# An antibody Fv against phosphocarrier protein HPr

A phenylalanine sits in a loop of the phosphocarrier protein HPr, the only aromatic residue in a site rich in charged and polar side chains. This site is the target for an antibody Fv. All structures and binding effects described here are computed, and none has been measured.

Target sequence: MLEESVTIINKLGLHARAAGKLVETTSRFSCDVTIEKDGRNVDGKSIMAMMMLAAGKGTDITIKTNGEDEEDAIKAIIALINERFGEDE

Starting design: VH: QVQLVQSGAEVKKPGASVKVSCKASGYTFDNNLVHWVRQAPGQGLEWMGRINVYYGYTKYAPRLQDRVTMTRDTSTSTVYMELSSLRSEDTAVYYCARRDIGYGDTNKDNMYWGQGTTVTVSS VL: DVVMTQSPLSLPVTLGQPASISCKSSQSLVSSLGNNWLNWFQQRPGQSPRRLIYKASNRQSGVPDRFSGSGSGTDFTLKISRVEAEDVGVYYCMQTMHSPNTFGQGTRLEIK

Co-folded model of the target and the binder:
């Protein structure tokens, strides 16, 4: 299992479009993906769960990947977050 | 439905290389892992490796890692497996198996197999 | 490598009777979300394999309900409630939790 903390840096945070892109990315991997915020762990492949996190700009979250492609998964997820989910701001 | 069509049978000499193709046709889902599995005559299934078609990331079985290469061409919906430095022990039927990974909450997990490609390595 | 051990390796069965195949892994296949990454495949004579069961207990679409999978962690079972003539073939378990992915040795099911 791999685990890495990251800060949400896009202006609107983990809103509907960003949550959609996150789930699109996590869903490209066979391993389990778990997102932790404020001690709450949710399924990183669930669009409903991602939207319910309500992670705004400046929020720290922890990405956890567990399975045969966990290394590939965590790299792709961190990259997506650090590029602001493809948003200009 | 999705259909995986592999390239035809090959006869090779020891030391040569073989490249087997696996083309998806019909309804295609671009979020998939393609596994390569081989079966020597009278033997069980052996996992060789897989490729994530979207990212191109590969993972190979350690005992084949220095001889196997998997690639894809997304414009033709085709994946390739190349095995070099062939030995008689590499005589087998080679299968591609495509696993569609679900999106979001759907949890879809469909799997399709190619018809197999016989590779014979003999002097 | 995770070793997958099937038993029995040969399974003669009378038509209409139940059949059971065991698969044991050298490491746990349960993930952090509670998924068991264990698959069952059937290979009929002269054919490509097909998946019967994924995530230990989920039946693939189009697979008859006489096939069921159970188990968790390291111990898994495929059951056929009433064996039919078309069930002749070799059955494999495969784990996809750990790299490299690995198969069991296969169980040959025959009608006696």
């Amino acid at each position: 299992m791999l685990e890495e903390s990251v800060t949400i840096i896009n202006k609107l945070g983990l809103h509907a479009r960003a949550a959609g892109k996150l789930v699109e990315t996590t869903s490209r991997f066979s391993c389990d993906v778990t997102i932790e915020k404020d001690g709450r762990n949710v399924d990183g492949k669930s669009i409903m769960a991602m939207m319910m996190l309500a992670a705004g700009k400046g929020t720290d979250i922890t990405i956890k990947t567990n399975g045969e492609d966990e290394e590939d998964a965590i790299k792709a997820i961190i990259a997506l977050i650090n590029e602001r989910f493809g948003e200009d701001e | 439905q999705v259909q995986l069509v592999q390239s035809g049978a090959e006869v090779k000499k020891p030391g040569a290389s073989v490249k087997v193709s696996c083309k998806a046709s019909g309804y295609t889902f671009d979020n998939n892992l393609v596994h390569w599995v081989r079966q020597a005559p009278g033997q069980g299934l052996e996992w060789m490796g897989r490729i994530n078609v979207y990212y191109g990331y590969t993972k190979y079985a350690p005992r084949l890692q220095d001889r196997v290469t998997m690639t894809r061409d997304t414009s033709t919906s085709t994946v390739y497996m190349e095995l070099s430095s062939l030995r008689s022990e590499d005589t087998a039927v080679y299968y591609c198996a495509r696993r569609d990974i679900g999106y979001g909450d759907t949890n879809k997990d469909n799997m399709y197999w190619g018809q197999g490609t016989t590779v014979t390595v003999s002097s | 490598d995770v070793v997958m051990t099937q038993s029995p390796l040969s399974l003669p069965v009378t038509l209409g009777q139940p059949a059971s195949i065991s698969c044991k892994s050298s490491q746990s296949l349960v993930s952090s979300l509670g998924n068991n990454w264990l698959n069952w495949f059937q290979q009929r004579p002269g054919q490509s394999p097909r998946r019967l069961i994924y995530k230990a207990s989920n039946r693939q679409s189009g697979v008859p309900d006489r096939f069921s999978g159970s188990g968790s962690g390291t111990d898994f079972t495929l059951k056929i409630s009433r064996v039919e003539a078309e069930d002749v073939g070799v059955y494999y378990c495969m784990q996809t939790m750990h790299s490299p992915n690995t198969f069991g040795q296969g169980t040959r099911l025959e009608i006696k």

Antibody residues are marked heavy or light and numbered sequentially along each chain; all others belong to HPr. Each mutant is built from and compared with the baseline, the best design so far.

## The heavy loops around Ser27, Arg28 and Phe29

How would proline in place of heavy Gly104 change the interaction with HPr?

It is predicted to make little difference, so the baseline stays. In CDR-H3, the glycine backbone hydrogen-bonds to Ser27. Proline, which has no backbone NH, loses that bond and rests against Lys45, perhaps an even exchange.

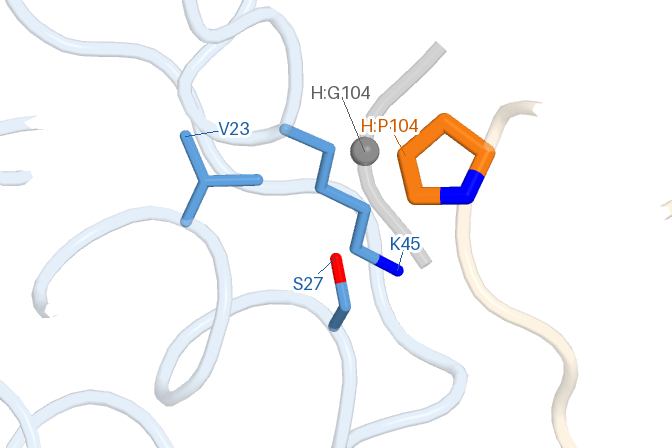
Proline (orange) in place of heavy Gly104 (gray), with target residues Val23, Ser27 and Lys45 in blue. These views use one predicted model apiece and draw its polar contacts as dashes; only those that persist from model to model count as bonds in the text.

Is the mutant with phenylalanine in place of heavy Asn31 and arginine in place of heavy Gly102 predicted to be the better binder?

No, it is predicted to be comparable, and neither mutation is kept. In CDR-H1, phenylalanine still lies against Arg28 but cannot reproduce asparagine's hydrogen bond to the Ser27 backbone. The CDR-H3 arginine only grazes Ser27, as glycine does.

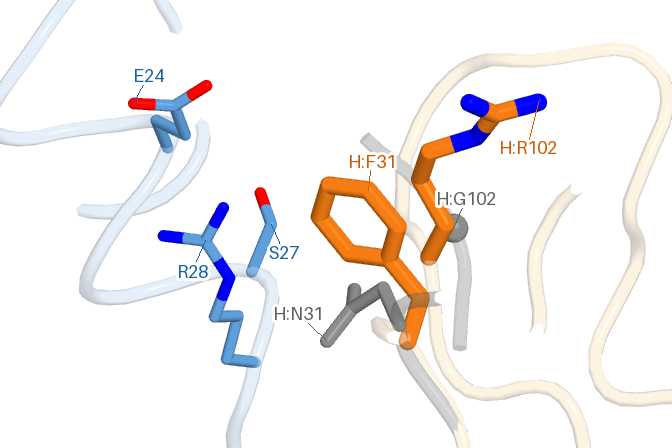
Phenylalanine in place of heavy Asn31 and arginine in place of heavy Gly102, with HPr's Glu24, Ser27 and Arg28.

Before arginine in place of heavy Tyr103 goes on an order sheet, does it hurt binding?

No, the predicted effect is essentially neutral, and the tyrosine stays. This CDR-H3 ring only brushes Glu24, Ser27 and Arg28, so there may be little to lose. Arginine brings its positive charge near that of Arg28, at no evident cost.

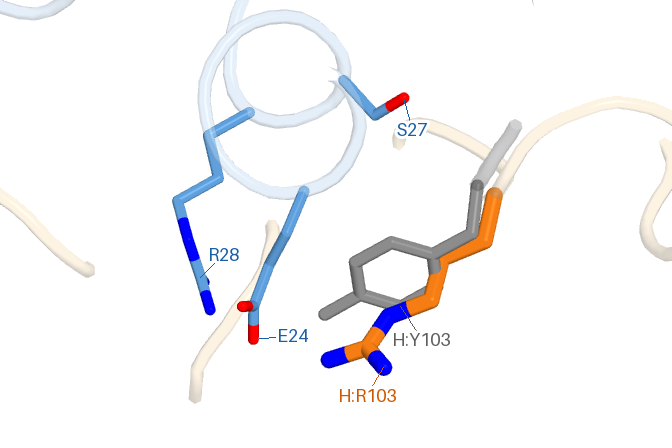
Arginine in place of heavy Tyr103, with HPr's Glu24, Ser27 and Arg28.

How would asparagine in place of heavy Arg50, together with serine in place of heavy Asn52, change the interaction?

They are predicted to weaken it greatly, and both are dropped. In the baseline's CDR-H2, heavy Arg50 forms salt bridges with Glu68 and Asp72, while heavy Asn52 hydrogen-bonds to the Arg28 backbone. The mutant cannot be placed reliably on HPr. Removing a positive charge from an acidic patch and shortening a hydrogen-bonding side chain are both plausible causes.

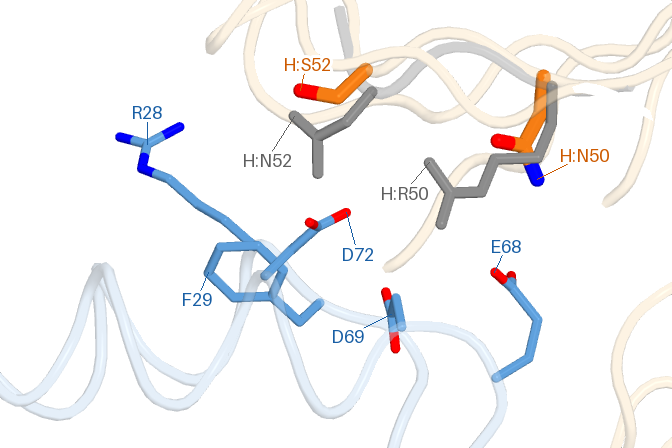
Asparagine in place of heavy Arg50 and serine in place of heavy Asn52, overlaid on the earlier design's pose with HPr's Arg28, Phe29, Glu68, Asp69 and Asp72.

## The light loops along Asp32 and Asn66, and their heavy partners

Is the mutant with glutamate in place of heavy Gly104 and tyrosine in place of light Ser32 predicted to bind better?

No, it is predicted to bind about as well, leaving the baseline unchanged. Like proline, glutamate trades the Ser27 bond for contact with Lys45. In CDR-L1, tyrosine retains serine's packing and backbone bond with Asn66 and also reaches Met1 and Thr34, while light Trp37 meets Ser30. The added contact brings no net benefit in this pairing.

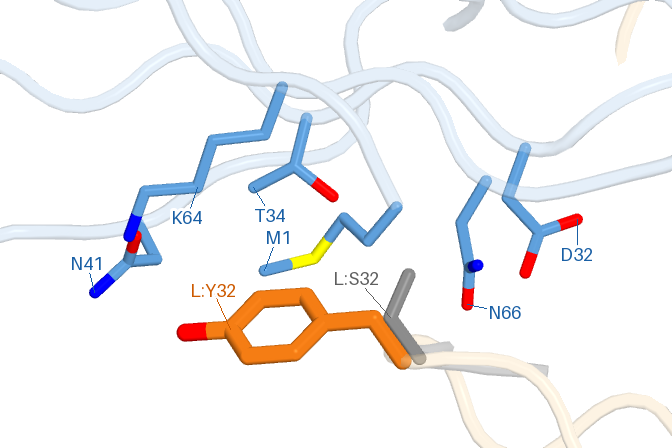
Tyrosine in place of light Ser32, with target residues including Met1, Thr34 and Asn66.

Does binding suffer with serine in place of light Leu33 and arginine in place of light Asn35?

No, the pair is computed to be essentially neutral, and it is not carried forward. Both CDR-L1 positions face Asp32. Leucine's packing and backbone bond give way to a serine hydrogen bond, and asparagine's hydrogen bond becomes an arginine salt bridge. Heavy Arg99 also pairs with Glu68. Lost packing and the cost of stripping water from charges may offset these gains.

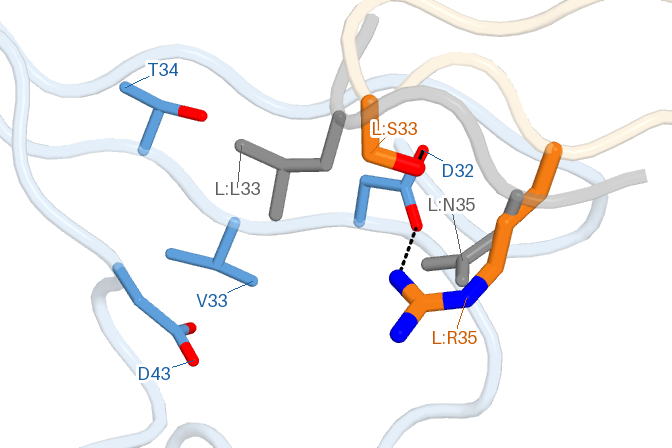
Serine in place of light Leu33 and arginine in place of light Asn35, with HPr's Asp32, Val33, Thr34 and Asp43.

What would tyrosine in place of light Met97 do to the interaction?

It is predicted to weaken it, so methionine stays. This CDR-L3 residue lies along Asn66 and Gly67 and bonds to Glu68, backbone to backbone. Tyrosine still touches Gly67, and both it and light Ser32 gain hydrogen bonds to Asn66. However, the Glu68 bond disappears, as does the backbone bond from light Leu33 to Asp32. The rigid ring may nudge the light loops out of register.

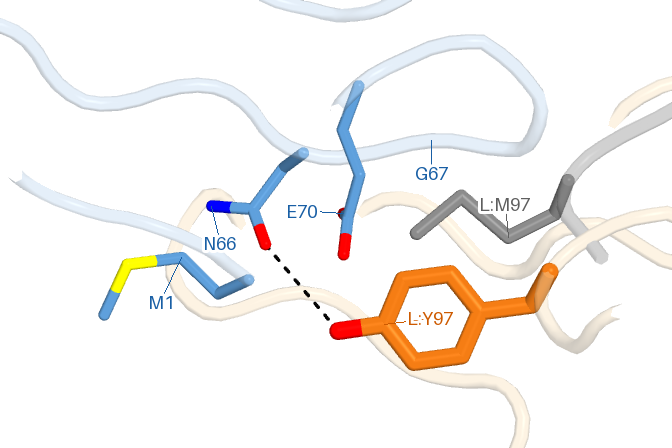
Tyrosine in place of light Met97, with HPr's Met1, Asn66, Gly67 and Glu70.

Do phenylalanine in place of heavy Tyr54 and glutamine in place of heavy Gly104 make a better predicted binder?

No, predicted binding is comparable, and the starting design remains the baseline. The CDR-H2 ring leans on Arg28 with or without its hydroxyl. Glutamine loses the Ser27 bond and finds no lasting partner, which suggests that this bond is dispensable.

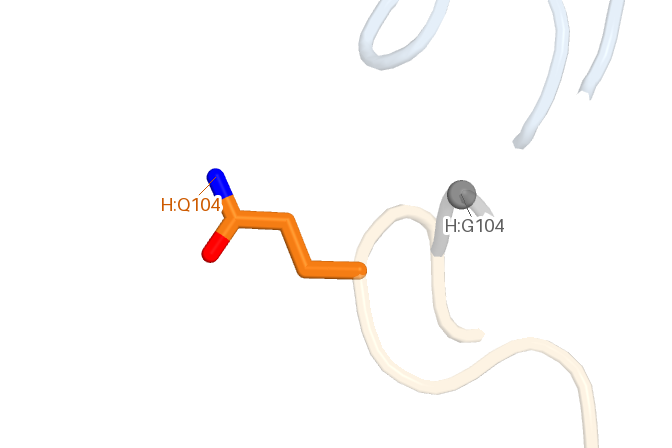
Glutamine in place of heavy Gly104, with the old binder overlaid on the new pose and no target residue near enough to draw.

Would ordering phenylalanine in place of heavy Tyr57 and isoleucine in place of light Ser32 mean giving up any binding?

No, the pair is predicted to help, and it becomes the new baseline. In CDR-H2, phenylalanine preserves tyrosine's contacts with Phe29 and Asp72. Isoleucine keeps the Asn66 contacts and extends to Met1 and Thr34, and light Leu33 now touches Thr34 too. Broader nonpolar packing is a plausible reason, but tyrosine at light 32 reaches the same residues in an earlier, neutral pair, and neither mutation can be credited alone.

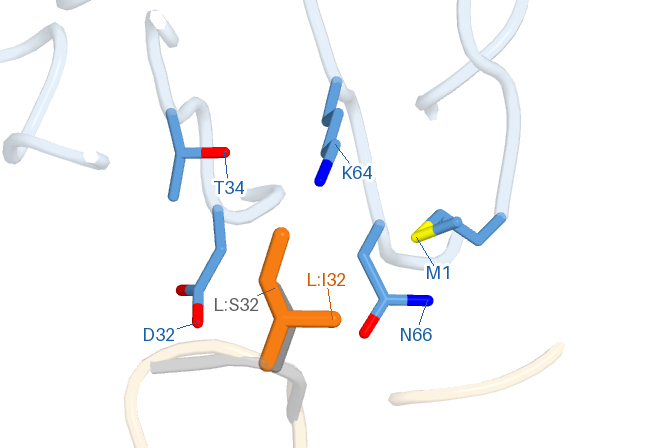
Isoleucine in place of light Ser32, with target residues including Met1, Thr34 and Asn66.

How would glutamine in place of heavy Tyr55 and leucine in place of light Ile32 change the interaction?

They are expected to weaken it sharply, and the baseline stands. Heavy Tyr55, in CDR-H2, nestles against Arg28, Phe29 and Ala76, while light Ile32 covers Met1, Thr34 and Asn66. No trustworthy arrangement emerges for the mutant, so its contacts are unknown. Losing the ring is the larger chemical change, though leucine's different branching could also matter.

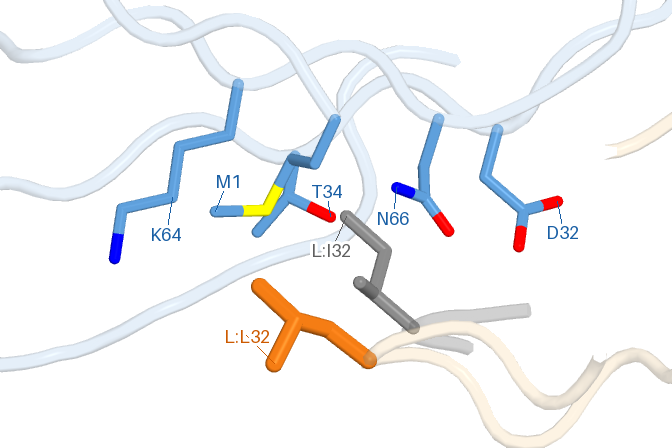
Leucine in place of light Ile32, with target residues including Met1, Thr34 and Asn66.

Is the mutant with lysine in place of light Leu33 predicted to be the better binder?

Yes, it is predicted to be better, and lysine joins the baseline. Leucine lies against Asp32, Thr34 and Asp43, a nonpolar side chain on an acidic stretch of sheet. Lysine gives up Thr34 but keeps the other packing and the backbone bond to Asp32, and adds a salt bridge to Asp43. That charge match probably helps. Elsewhere, heavy Arg50 and heavy Arg99 gain bonds to Glu68, and the latter to Ser30, while heavy Tyr103 and light Ser31 lose some packing.

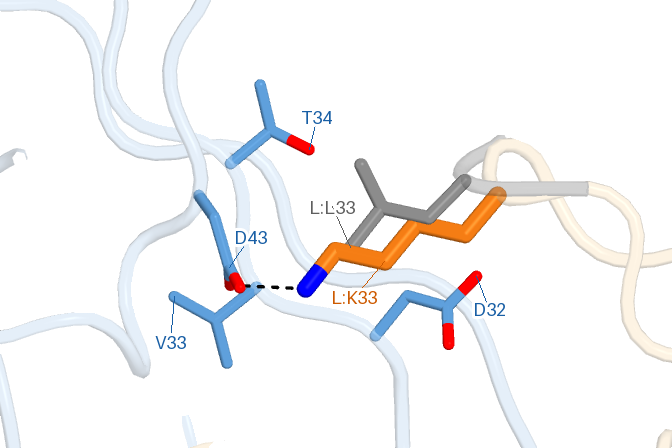
Lysine in place of light Leu33, with HPr's Asp32, Val33, Thr34 and Asp43.

## The helix end and the loop through Ser30

Is there any harm to binding from phenylalanine in place of heavy Tyr103?

No, the modelled effect is about neutral, and tyrosine is retained. Where tyrosine just skims Ser27, phenylalanine settles against Ser27 and Arg28. Together with the arginine mutant, this suggests a fairly tolerant position.

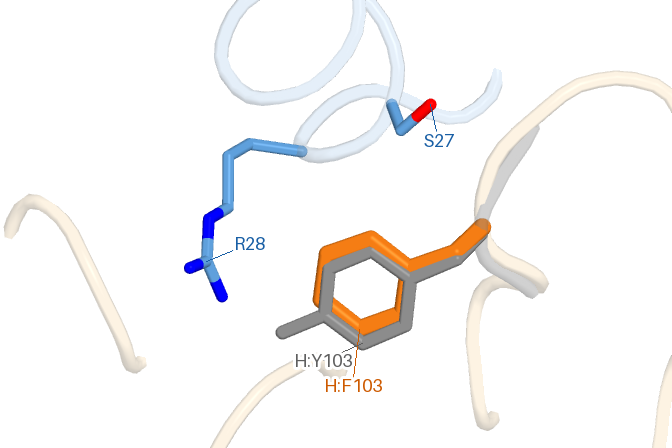
Phenylalanine in place of heavy Tyr103, with HPr's Ser27 and Arg28.

How would aspartate in place of heavy Asn52 affect the interaction?

It is predicted to weaken it greatly, so asparagine stays. The hydrogen bond to the Arg28 backbone is lost, leaving only glancing contact with Arg28 and Phe29. Asparagine's amide probably donates to a backbone carbonyl, which a charged aspartate cannot do despite its similar shape. Some packing appears elsewhere, including heavy Phe57 on Lys75, but heavy Ile101 leaves Phe29, light Ile32 leaves Asp32, and heavy Arg50 loses its bond to the Glu68 backbone.

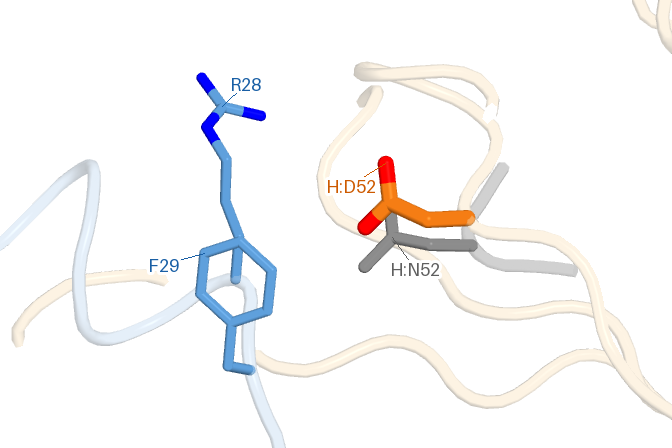
Aspartate in place of heavy Asn52, with HPr's Arg28 and Phe29.

Is binding predicted to improve with arginine in place of heavy Tyr55 and glutamate in place of heavy Tyr103?

No, it is predicted to be far worse, and both are discarded. Neither new side chain holds a stable contact, so the ring's packing against Arg28, Phe29 and Ala76 is gone, along with heavy Tyr103's faint touch on Ser27. Heavy Tyr54 reaches Phe29 and heavy Asp30 bonds to Arg28, but heavy Arg50 and heavy Arg99 lose bonds to Glu68. Both mutants lacking heavy Tyr55 fare badly, which implicates that ring, although each carries a second mutation.

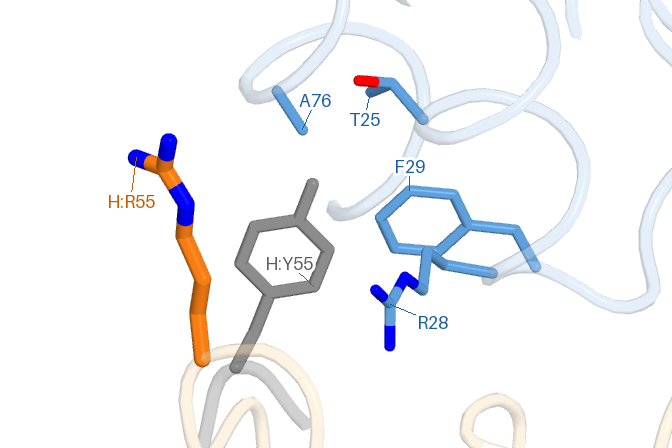
Arginine in place of heavy Tyr55, with HPr's Thr25, Arg28, Phe29 and Ala76.

Before leucine in place of heavy Ile101 and tyrosine in place of light Trp37 are ordered, do they hurt binding?

No, they are predicted to help, and both enter the baseline. In CDR-H3, leucine keeps isoleucine's contacts with Arg28 and Phe29 and adds Ser30. In CDR-L1, tryptophan hardly reaches Ser30 and Asp32, whereas tyrosine hydrogen-bonds to both backbones and also bonds to and packs against the Asp32 side chain. Its hydroxyl, able to donate and accept, seems well suited there, though the two mutations cannot be separated. Among other shifts, heavy Asp105 gains a backbone bond with Lys45, heavy Arg99 releases Ser30, and light Ile32 loses some packing.

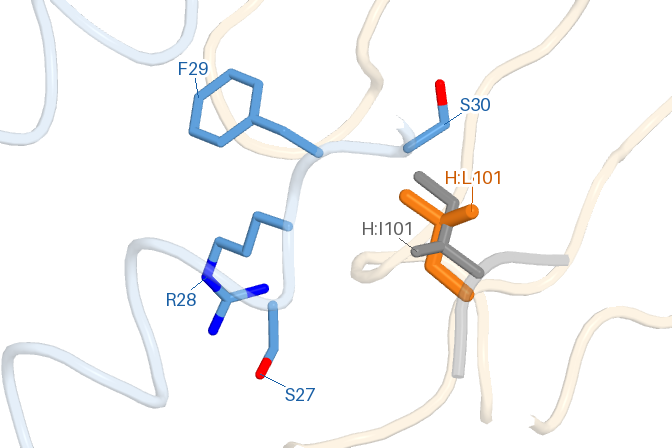
Leucine in place of heavy Ile101, with HPr's Ser27, Arg28, Phe29 and Ser30.

## The whole interface

Which design comes out best?

The last baseline does, with a confidently modelled interface and far better predicted binding than the start. Its new residues are heavy Phe57, heavy Leu101, light Ile32, light Lys33 and light Tyr37.

Final design: VH: QVQLVQSGAEVKKPGASVKVSCKASGYTFDNNLVHWVRQAPGQGLEWMGRINVYYGFTKYAPRLQDRVTMTRDTSTSTVYMELSSLRSEDTAVYYCARRDLGYGDTNKDNMYWGQGTTVTVSS VL: DVVMTQSPLSLPVTLGQPASISCKSSQSLVSIKGNNYLNWFQQRPGQSPRRLIYKASNRQSGVPDRFSGSGSGTDFTLKISRVEAEDVGVYYCMQTMHSPNTFGQGTRLEIK

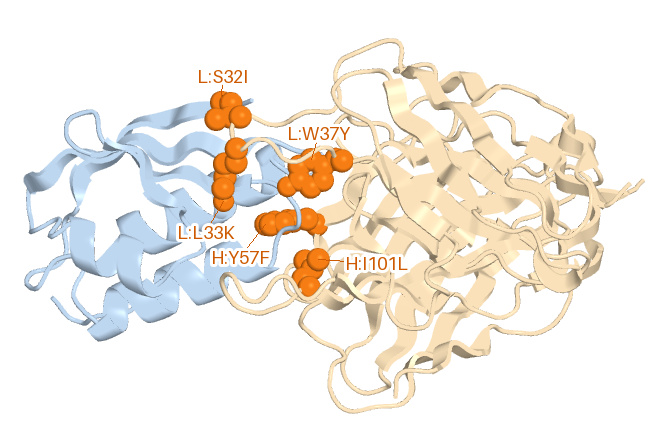
The final complex, with HPr in pale blue, the antibody in pale orange and the side chains that differ from the start as orange spheres.

What does HPr want from a binder?

Around Arg28 and Phe29, the predictions favor aromatic rings at heavy 54, 55 and 57, an aliphatic side chain at heavy 101, and asparagine at heavy 52 to bond with the target's backbone. Opposite the acidic residues they favor positive charge: heavy Arg50 and heavy Arg99 at Glu68, and light Lys33 at Asp43, the only gain traced to a single mutation. Heavy Lys59 also pairs with Glu71, though it is never varied.

Elsewhere on the light chain, the favored design has isoleucine at 32 beside Met1, tyrosine at 37 bonding to Ser30 and Asp32, and flexible methionine at 97 with its backbone paired to Glu68.

The predictions argue against aspartate at heavy 52 and tyrosine at light 97 and, on the evidence of paired mutations, against removing heavy Arg50 or the ring of heavy Tyr55. They show no benefit from the mutations tried at heavy 102 to 104.